Substitutions in a nanobody against an Up-regulated in Daf-2 domain protein

The target is an Up-regulated in Daf-2 domain-containing protein from Pseudomonadota: MIDKGKYIEDVNDEVTEFITTHTGHVSFKNGWGEDISSLTVRHRRSNDPGEEEIKAVYNIPSGKEIKVMDFTYETGAGSSFDYWWIKFITNSGKEYQIKDNFYCSVSSSDDGNVKLRVDGADKKLYVTFSHSSSCQVSISSS

The starting nanobody, numbered sequentially rather than by an antibody scheme, is: DVQLQASGGGSVQAGGSLRLSCVASQNILDIPFMGWYRQVPGSQRERVALIVGDKTYYAGSVEGRFTISRDNAKNSIYLQMNNLKPEDSAVYYCRAFRDRDYWGQGTQVTVSS

Predicted complex (target, then binder):
Amino acid sequence: MIDKGKYIEDVNDEVTEFITTHTGHVSFKNGWGEDISSLTVRHRRSNDPGEEEIKAVYNIPSGKEIKVMDFTYETGAGSSFDYWWIKFITNSGKEYQIKDNFYCSVSSSDDGNVKLRVDGADKKLYVTFSHSSSCQVSISSS
Amino acid sequence: DVQLQASGGGSVQAGGSLRLSCVASQNILDIPFMGWYRQVPGSQRERVALIVGDKTYYAGSVEGRFTISRDNAKNSIYLQMNNLKPEDSAVYYCRAFRDRDYWGQGTQVTVSS
Repeated sequence: MIDKGKYIEDVNDEVTEFITTHTGHVSFKNGWGEDISSLTVRHRRSNDPGEEEIKAVYNIPSGKEIKVMDFTYETGAGSSFDYWWIKFITNSGKEYQIKDNFYCSVSSSDDGNVKLRVDGADKKLYVTFSHSSSCQVSISSS
Repeated sequence: DVQLQASGGGSVQAGGSLRLSCVASQNILDIPFMGWYRQVPGSQRERVALIVGDKTYYAGSVEGRFTISRDNAKNSIYLQMNNLKPEDSAVYYCRAFRDRDYWGQGTQVTVSS
């Protein structure tokens, strides 16, 4: 006769070793209050310099929104995270940046459009996604 | 990595001219901005001139006397320094920014009155 055993807990199902790779799109809006002569944007997966996209864009008028670059991000259990960095120079010649490797990950619920905005009144970078919560980080002179 | 080699320093009398050169190890079309900085012993390094794409920036104390320029074919930037004054005496450093800052070894400029 088959064992009428006790309640069996099947608890740790390592179900997803699959990582899904996506193409995302970065845009930038200049809310700094003056024109930007150069902006450099960098994205890294898991803070790995070998897994980065970096691009410089020039001559961004106050209030303008532009496309910056495409990037690769991952979702799924065990996927890498997204880290950002920017540096910009205003038309007055002043340099600004955020701390290196700012964590702000795109989620599986997002459409892959990442909107960056600098705000000159707040002195902050805002990172906005289509669905998941936004991130923010302070901008400092450099 | 970007390696920078600065040259062209020397000694001149007040009112004279010098031209500094900085050769980059990589194509400068891929370098968002480059510039010249100077340092007097005991002071912080200060910006003299910066070139960002097609725009240039100068310290107020050198504007009208110094000119930064770029030669893409030679992977070089230059600083033409005219009407030199004793207060321009310093070690001049070349800077390039790509993913981080890179600095040349510096070249001494000495202006005697």

All structures and binding outcomes here are computed predictions, not measurements.

Following p.Arg100Tyr in CDR3, how does the nanobody compare with the starting design, our first reference? It is predicted to bind worse. Arg100 has no stable contact with the target, whereas the tyrosine lies against the target's Asn47, Tyr83 and Asn101 and hydrogen bonds to the backbone of Asn101. These contacts belong to a different pose, however, so they are not simply added to the original interface. A residue can find new partners while the complex as a whole fares worse, and Arg100 stays.

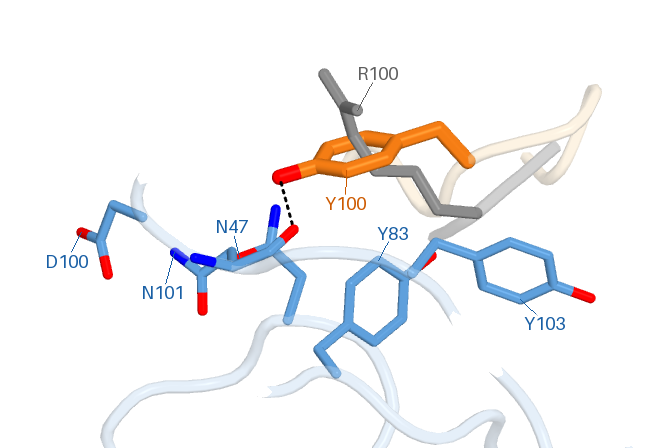
The p.Arg100Tyr site near target Asn47, Tyr83 and Asn101, with the old binder laid onto the new pose, the old side chain in gray, the new one in orange and target residues in blue. Here and below, any dashes link polar atoms that lie close in one sampled model; the text goes by what most predictions agree on, which may be fewer bonds.

Does p.Asp99Gly, next door in CDR3, bring about stronger binding? No, predicted binding weakens sharply, and the mutant has no reliable pose. Asp99 only grazes the target's Ile54 and Trp85, so lost contacts hardly explain the drop. Glycine allows the backbone much more freedom, and it may loosen a loop that needs to hold its shape.

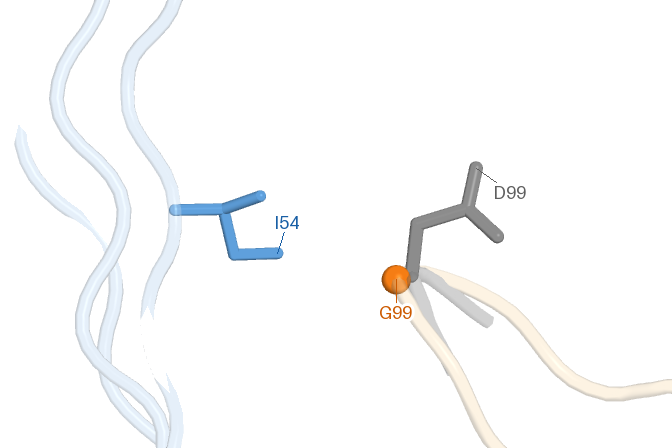
The p.Asp99Gly mutant laid onto the earlier design's pose, near target Ile54.

Is p.Tyr57Phe in CDR2 deleterious to binding? No, it is predicted to be advantageous. Tyr57 rests on the target's Asn91, Ser92 and Gly93 and hydrogen bonds to Ser37. Phenylalanine gives up that bond but keeps all the packing, and elsewhere the binder's Phe97 gains contact with target Thr40. The ring therefore seems to be the useful part. A hydroxyl must shed water to enter an interface, and its hydrogen bond may not repay that cost here. This mutant becomes the reference.

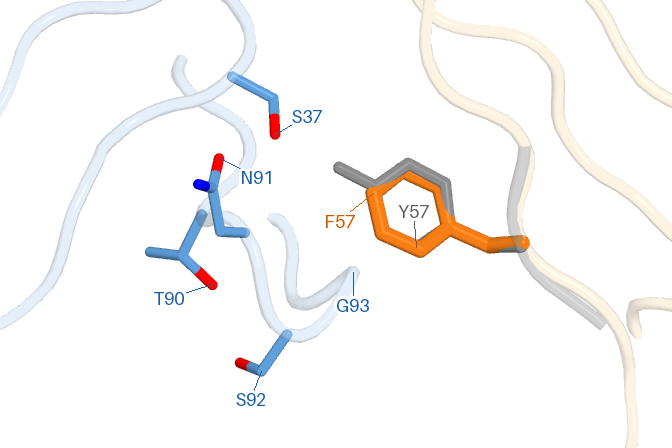
The p.Tyr57Phe site with target Ser37, Asn91, Ser92 and Gly93.

How does the nanobody fare after p.Gly53Leu, also in CDR2? Its modelled binding is far worse than the reference's, with no convincing placement on the target. Gly53 just brushes the target's Tyr58, which might look like an opening for a larger side chain. There may be no room for leucine, though, or the loop may need a backbone conformation that glycine adopts more easily than other residues.

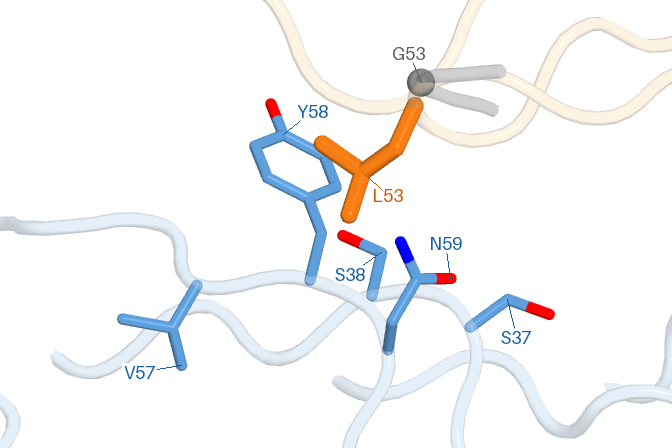
The p.Gly53Leu mutant laid onto the earlier design's pose, beside target Ser37, Ser38, Tyr58 and Asn59.

Does p.Leu50Asn, at the start of CDR2, strengthen binding? No, the prediction is much weaker, and the complex can no longer be modelled with confidence. Leu50 makes only glancing contact with the target's Ile89 and Glu95. Asparagine is of similar size but polar, and its amide may be poorly satisfied beside a hydrophobic residue like Ile89. The leucine could also be supporting neighboring side chains in the nanobody itself.

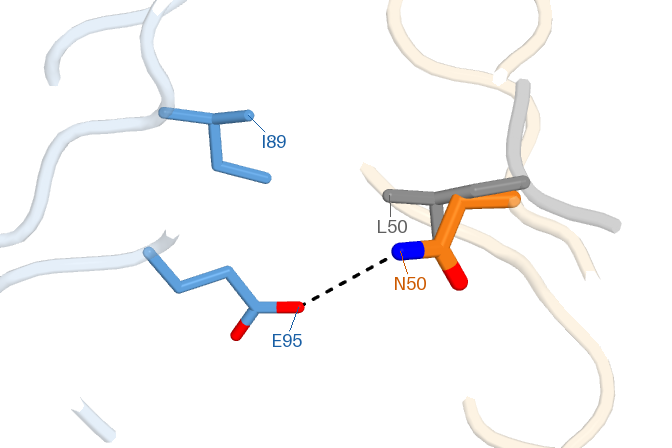
The p.Leu50Asn site with target Ile89 and Glu95.

Does p.Asp54Gln in CDR2 harm binding? No, it is predicted to be neutral. Asp54 sits at the very edge of contact with the target's Asn59, and the longer, uncharged glutamine finds no lasting partner. Neither the charge nor that faint contact appears to matter much. With nothing gained, the reference keeps Asp54.

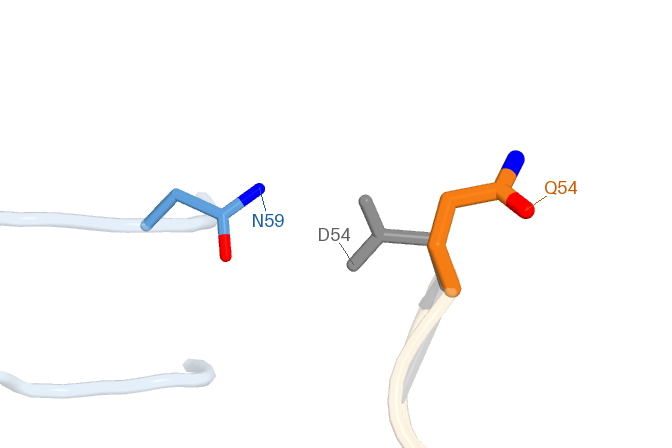
The p.Asp54Gln site with target Asn59.

With p.Phe57Gln, how does the nanobody compare with the reference? It is expected to bind far worse, and no dependable pose emerges. Phe57 covers the target's Asn91, Ser92 and Gly93, a polar stretch that might seem a natural match for an amide. But small residues such as serine and glycine leave the backbone exposed, and a broad ring probably lies against it better than a flexible polar chain can.

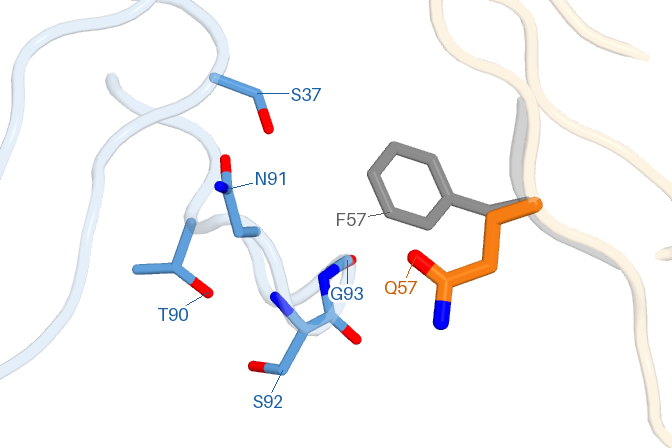
The p.Phe57Gln mutant laid onto the earlier design's pose, by target Ser37, Asn91, Ser92 and Gly93.

Does p.Pro32Leu in CDR1 yield a stronger binder? No, computed binding falls steeply. Pro32 packs against the target's Ala56. Leucine keeps that contact, reaches Thr40 and forms a backbone hydrogen bond to target Tyr58; unlike proline, it has a backbone NH to offer. Elsewhere, however, the binder's framework residue Arg47 loses its salt bridge to target Glu95. One reading is that leucine fits only by shifting the nanobody, at a cost greater than the local gain.

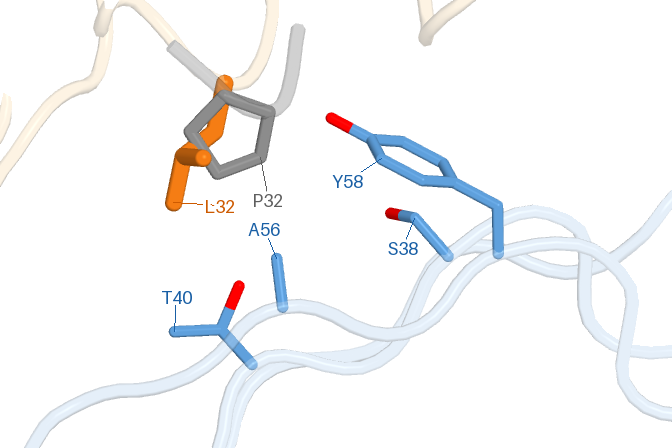
The p.Pro32Leu site with target Ser38, Thr40, Ala56 and Tyr58.

Is p.Phe57Leu deleterious? Yes, severely so in the prediction, which leaves the pose unresolved. Leucine preserves the hydrophobic character of Phe57 but trades a flat face for a shorter, branched shape. Hydrophobicity alone appears insufficient for covering the target's Asn91, Ser92 and Gly93.

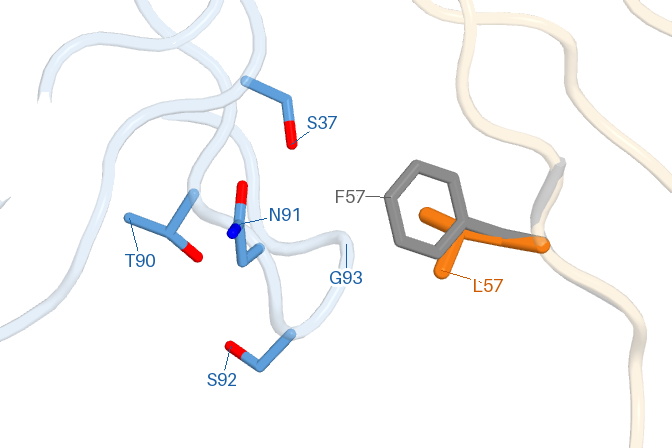
The p.Phe57Leu mutant laid onto the earlier design's pose, by target Ser37, Asn91, Ser92 and Gly93.

Where does p.Phe57His leave the nanobody relative to the reference? Far behind in predicted binding, again without a trustworthy pose. Histidine is flat and aromatic, but its five-membered ring is smaller and much more polar. The target's Asn91 to Gly93 stretch seems to need the larger carbon ring that phenylalanine and tyrosine share.

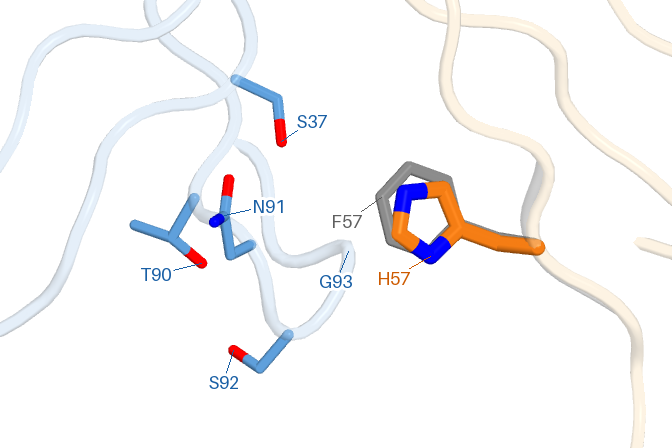
The p.Phe57His mutant laid onto the earlier design's pose, by target Ser37, Asn91, Ser92 and Gly93.

Does p.Pro32Ile bring about stronger binding? Yes, stronger binding is predicted. Isoleucine retains proline's contact with the target's Ala56 and adds both packing and a backbone hydrogen bond to Tyr58. The binder's Val52 also exchanges contact with target Ser38 for contact with Tyr58, and the salt bridge from Arg47 survives. Leucine makes a backbone bond to Tyr58 too, so that bond cannot be the whole explanation. Shape is the likelier difference: isoleucine branches closer to the backbone and packs against Tyr58, whereas leucine extends toward Thr40. The reference now carries both Ile32 and Phe57.

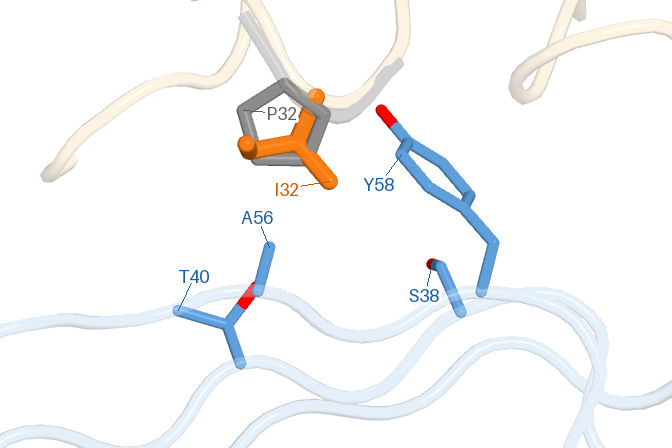
The p.Pro32Ile site with target Ser38, Thr40, Ala56 and Tyr58.

Is p.Phe57Ser harmful on this new background? Yes, it is predicted to be highly deleterious, and the nanobody has no credible position on the target. Serine is probably much too short to replace the ring's packing on the target's Asn91, Ser92 and Gly93. It shares a hydroxyl with the original tyrosine, but the comparison again suggests that the ring is what counts.

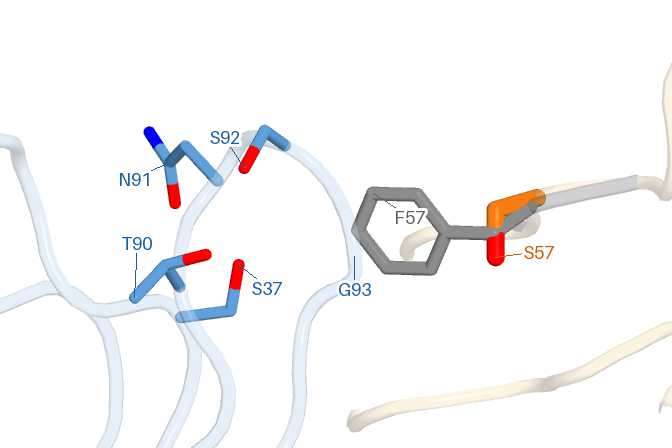
The p.Phe57Ser mutant laid onto the earlier design's pose, by target Ser37, Asn91, Ser92 and Gly93.

Following p.Phe97Gln in CDR3, how does binding compare? It is modelled as far worse than the reference's, with the pose left uncertain. Phe97 sits against the target's Thr40, Trp85 and Lys87, where a nonpolar ring can meet a methyl group, an indole and the hydrocarbon part of a lysine. Glutamine has less surface to offer them and presumably brings polarity where it is unwelcome.

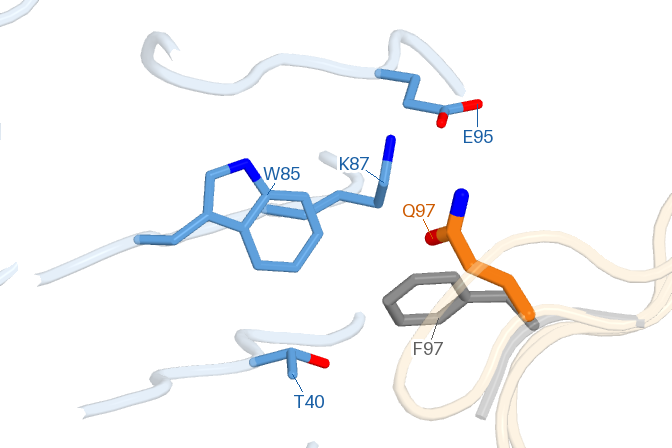
The p.Phe97Gln mutant laid onto the earlier design's pose, among target Thr40, Trp85, Lys87 and Glu95.

Does p.Asp99Asn improve binding? No, predicted binding roughly matches the reference. In the current complex, Asp99 lies near the target's Glu52, placing two negative charges close together. Asparagine removes that pairing and only lightly touches Glu52 and Ile54, so the repulsion seems to cost little. The result also suggests that the earlier drop with glycine reflects loop flexibility or the missing side chain, rather than the loss of charge. Asp99 is retained.

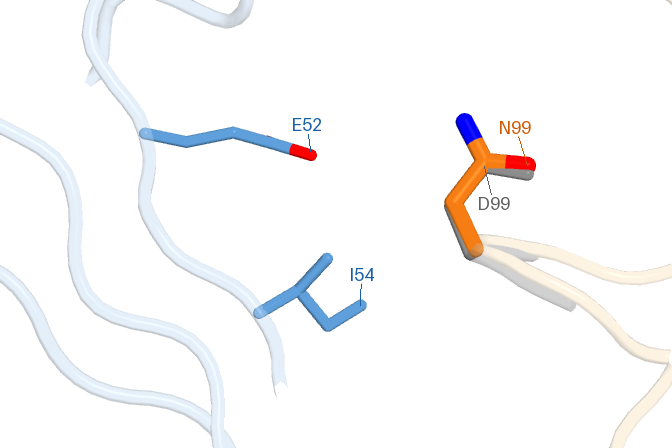
The p.Asp99Asn site with target Glu52 and Ile54.

Is p.Val52Ala in CDR2 deleterious? Yes, the predicted loss is large. Val52 packs among the target's Ser37, Tyr58 and Ile89, while alanine makes only marginal contact with Ser38, Tyr58 and Ile89. Other binder residues pick up contacts: Ile32 with Thr40, Asp54 with Asn59 through a hydrogen bond, and Phe57 with Ile89. These do not make up the difference, probably because removing valine's two methyl groups leaves a central spot underfilled.

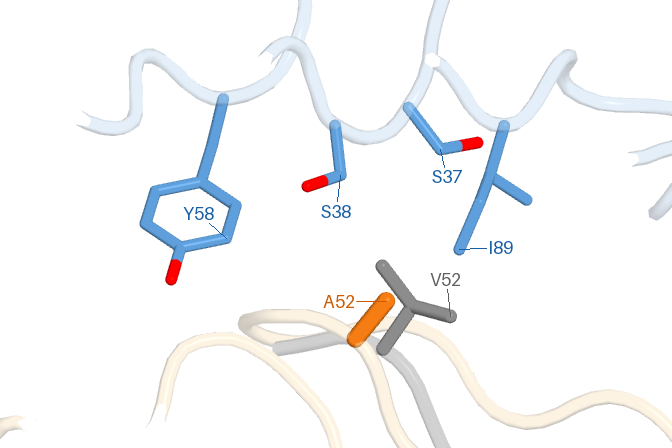
The p.Val52Ala site with target Ser37, Ser38, Tyr58 and Ile89.

How does the nanobody compare after p.Phe97Tyr? It is predicted to bind far worse than the reference. Tyrosine still packs on the target's Thr40 and Trp85, but it loses phenylalanine's contact with Lys87 and gains no hydrogen bond to the target. The added hydroxyl may displace the ring or be buried without a partner, although the contacts alone do not fully explain so large a drop. Phe97 stays.

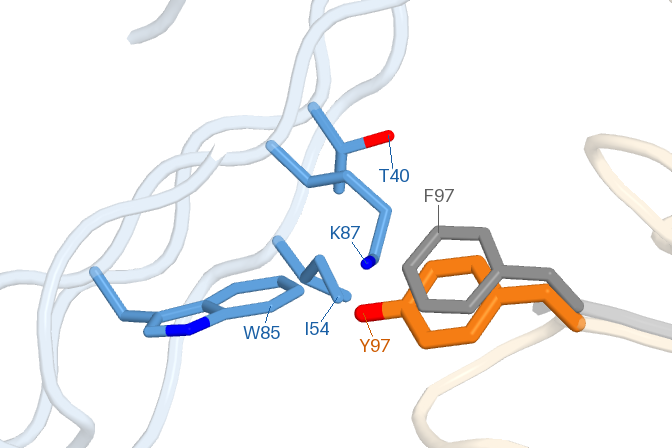
The p.Phe97Tyr site with target Thr40, Ile54, Trp85 and Lys87.

The best design overall is p.Pro32Ile/p.Tyr57Phe, which has a confidently modelled interface and is predicted to bind far better than the starting nanobody. Its sequence is: DVQLQASGGGSVQAGGSLRLSCVASQNILDIIFMGWYRQVPGSQRERVALIVGDKTFYAGSVEGRFTISRDNAKNSIYLQMNNLKPEDSAVYYCRAFRDRDYWGQGTQVTVSS

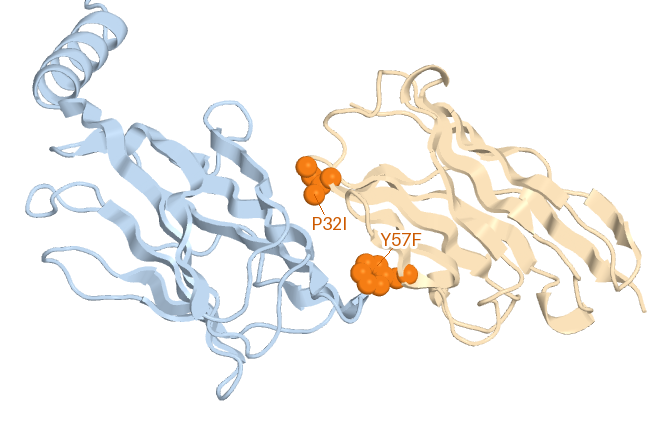
The whole final complex, with the target in pale blue, the binder in pale orange and the side chains that differ from the start as orange spheres.

For this target, the predictions favor closely fitted hydrophobic side chains across a surface made mostly of strands. Binder position 57 does best with phenylalanine over the target's Asn91, Ser92 and Gly93, with tyrosine second, and position 97 favors phenylalanine against Thr40, Trp85 and Lys87. Position 32 prefers isoleucine, which packs on the target's Ala56 and Tyr58 and hydrogen bonds through its backbone. The binder's Val52 fills the space by Ser37, Tyr58 and Ile89, and its Leu50 also packs on Ile89 in the final complex.

Other contacts appear in both the starting and final models but are untested by substitution. The binder's Phe33 rests on target Lys87 and Ile89, and its Lys55 hydrogen bonds to Asn59. Its Arg47 and Arg95 both form salt bridges with target Glu95, although Arg95 also sits near the like charge of Lys87, and Arg47 hydrogen bonds to the backbone of Gly93.

On the binder, the predictions argue against glutamine, leucine, histidine or serine at 57, glutamine or tyrosine at 97, leucine at 32 or 53, alanine at 52, asparagine at 50, glycine at 99 and tyrosine at 100. Swapping the acid for an amide at 54 or 99 makes little difference. Above all, they favor the right shape over extra contacts, since a single hydroxyl or a shifted branch can be enough to change the predicted outcome.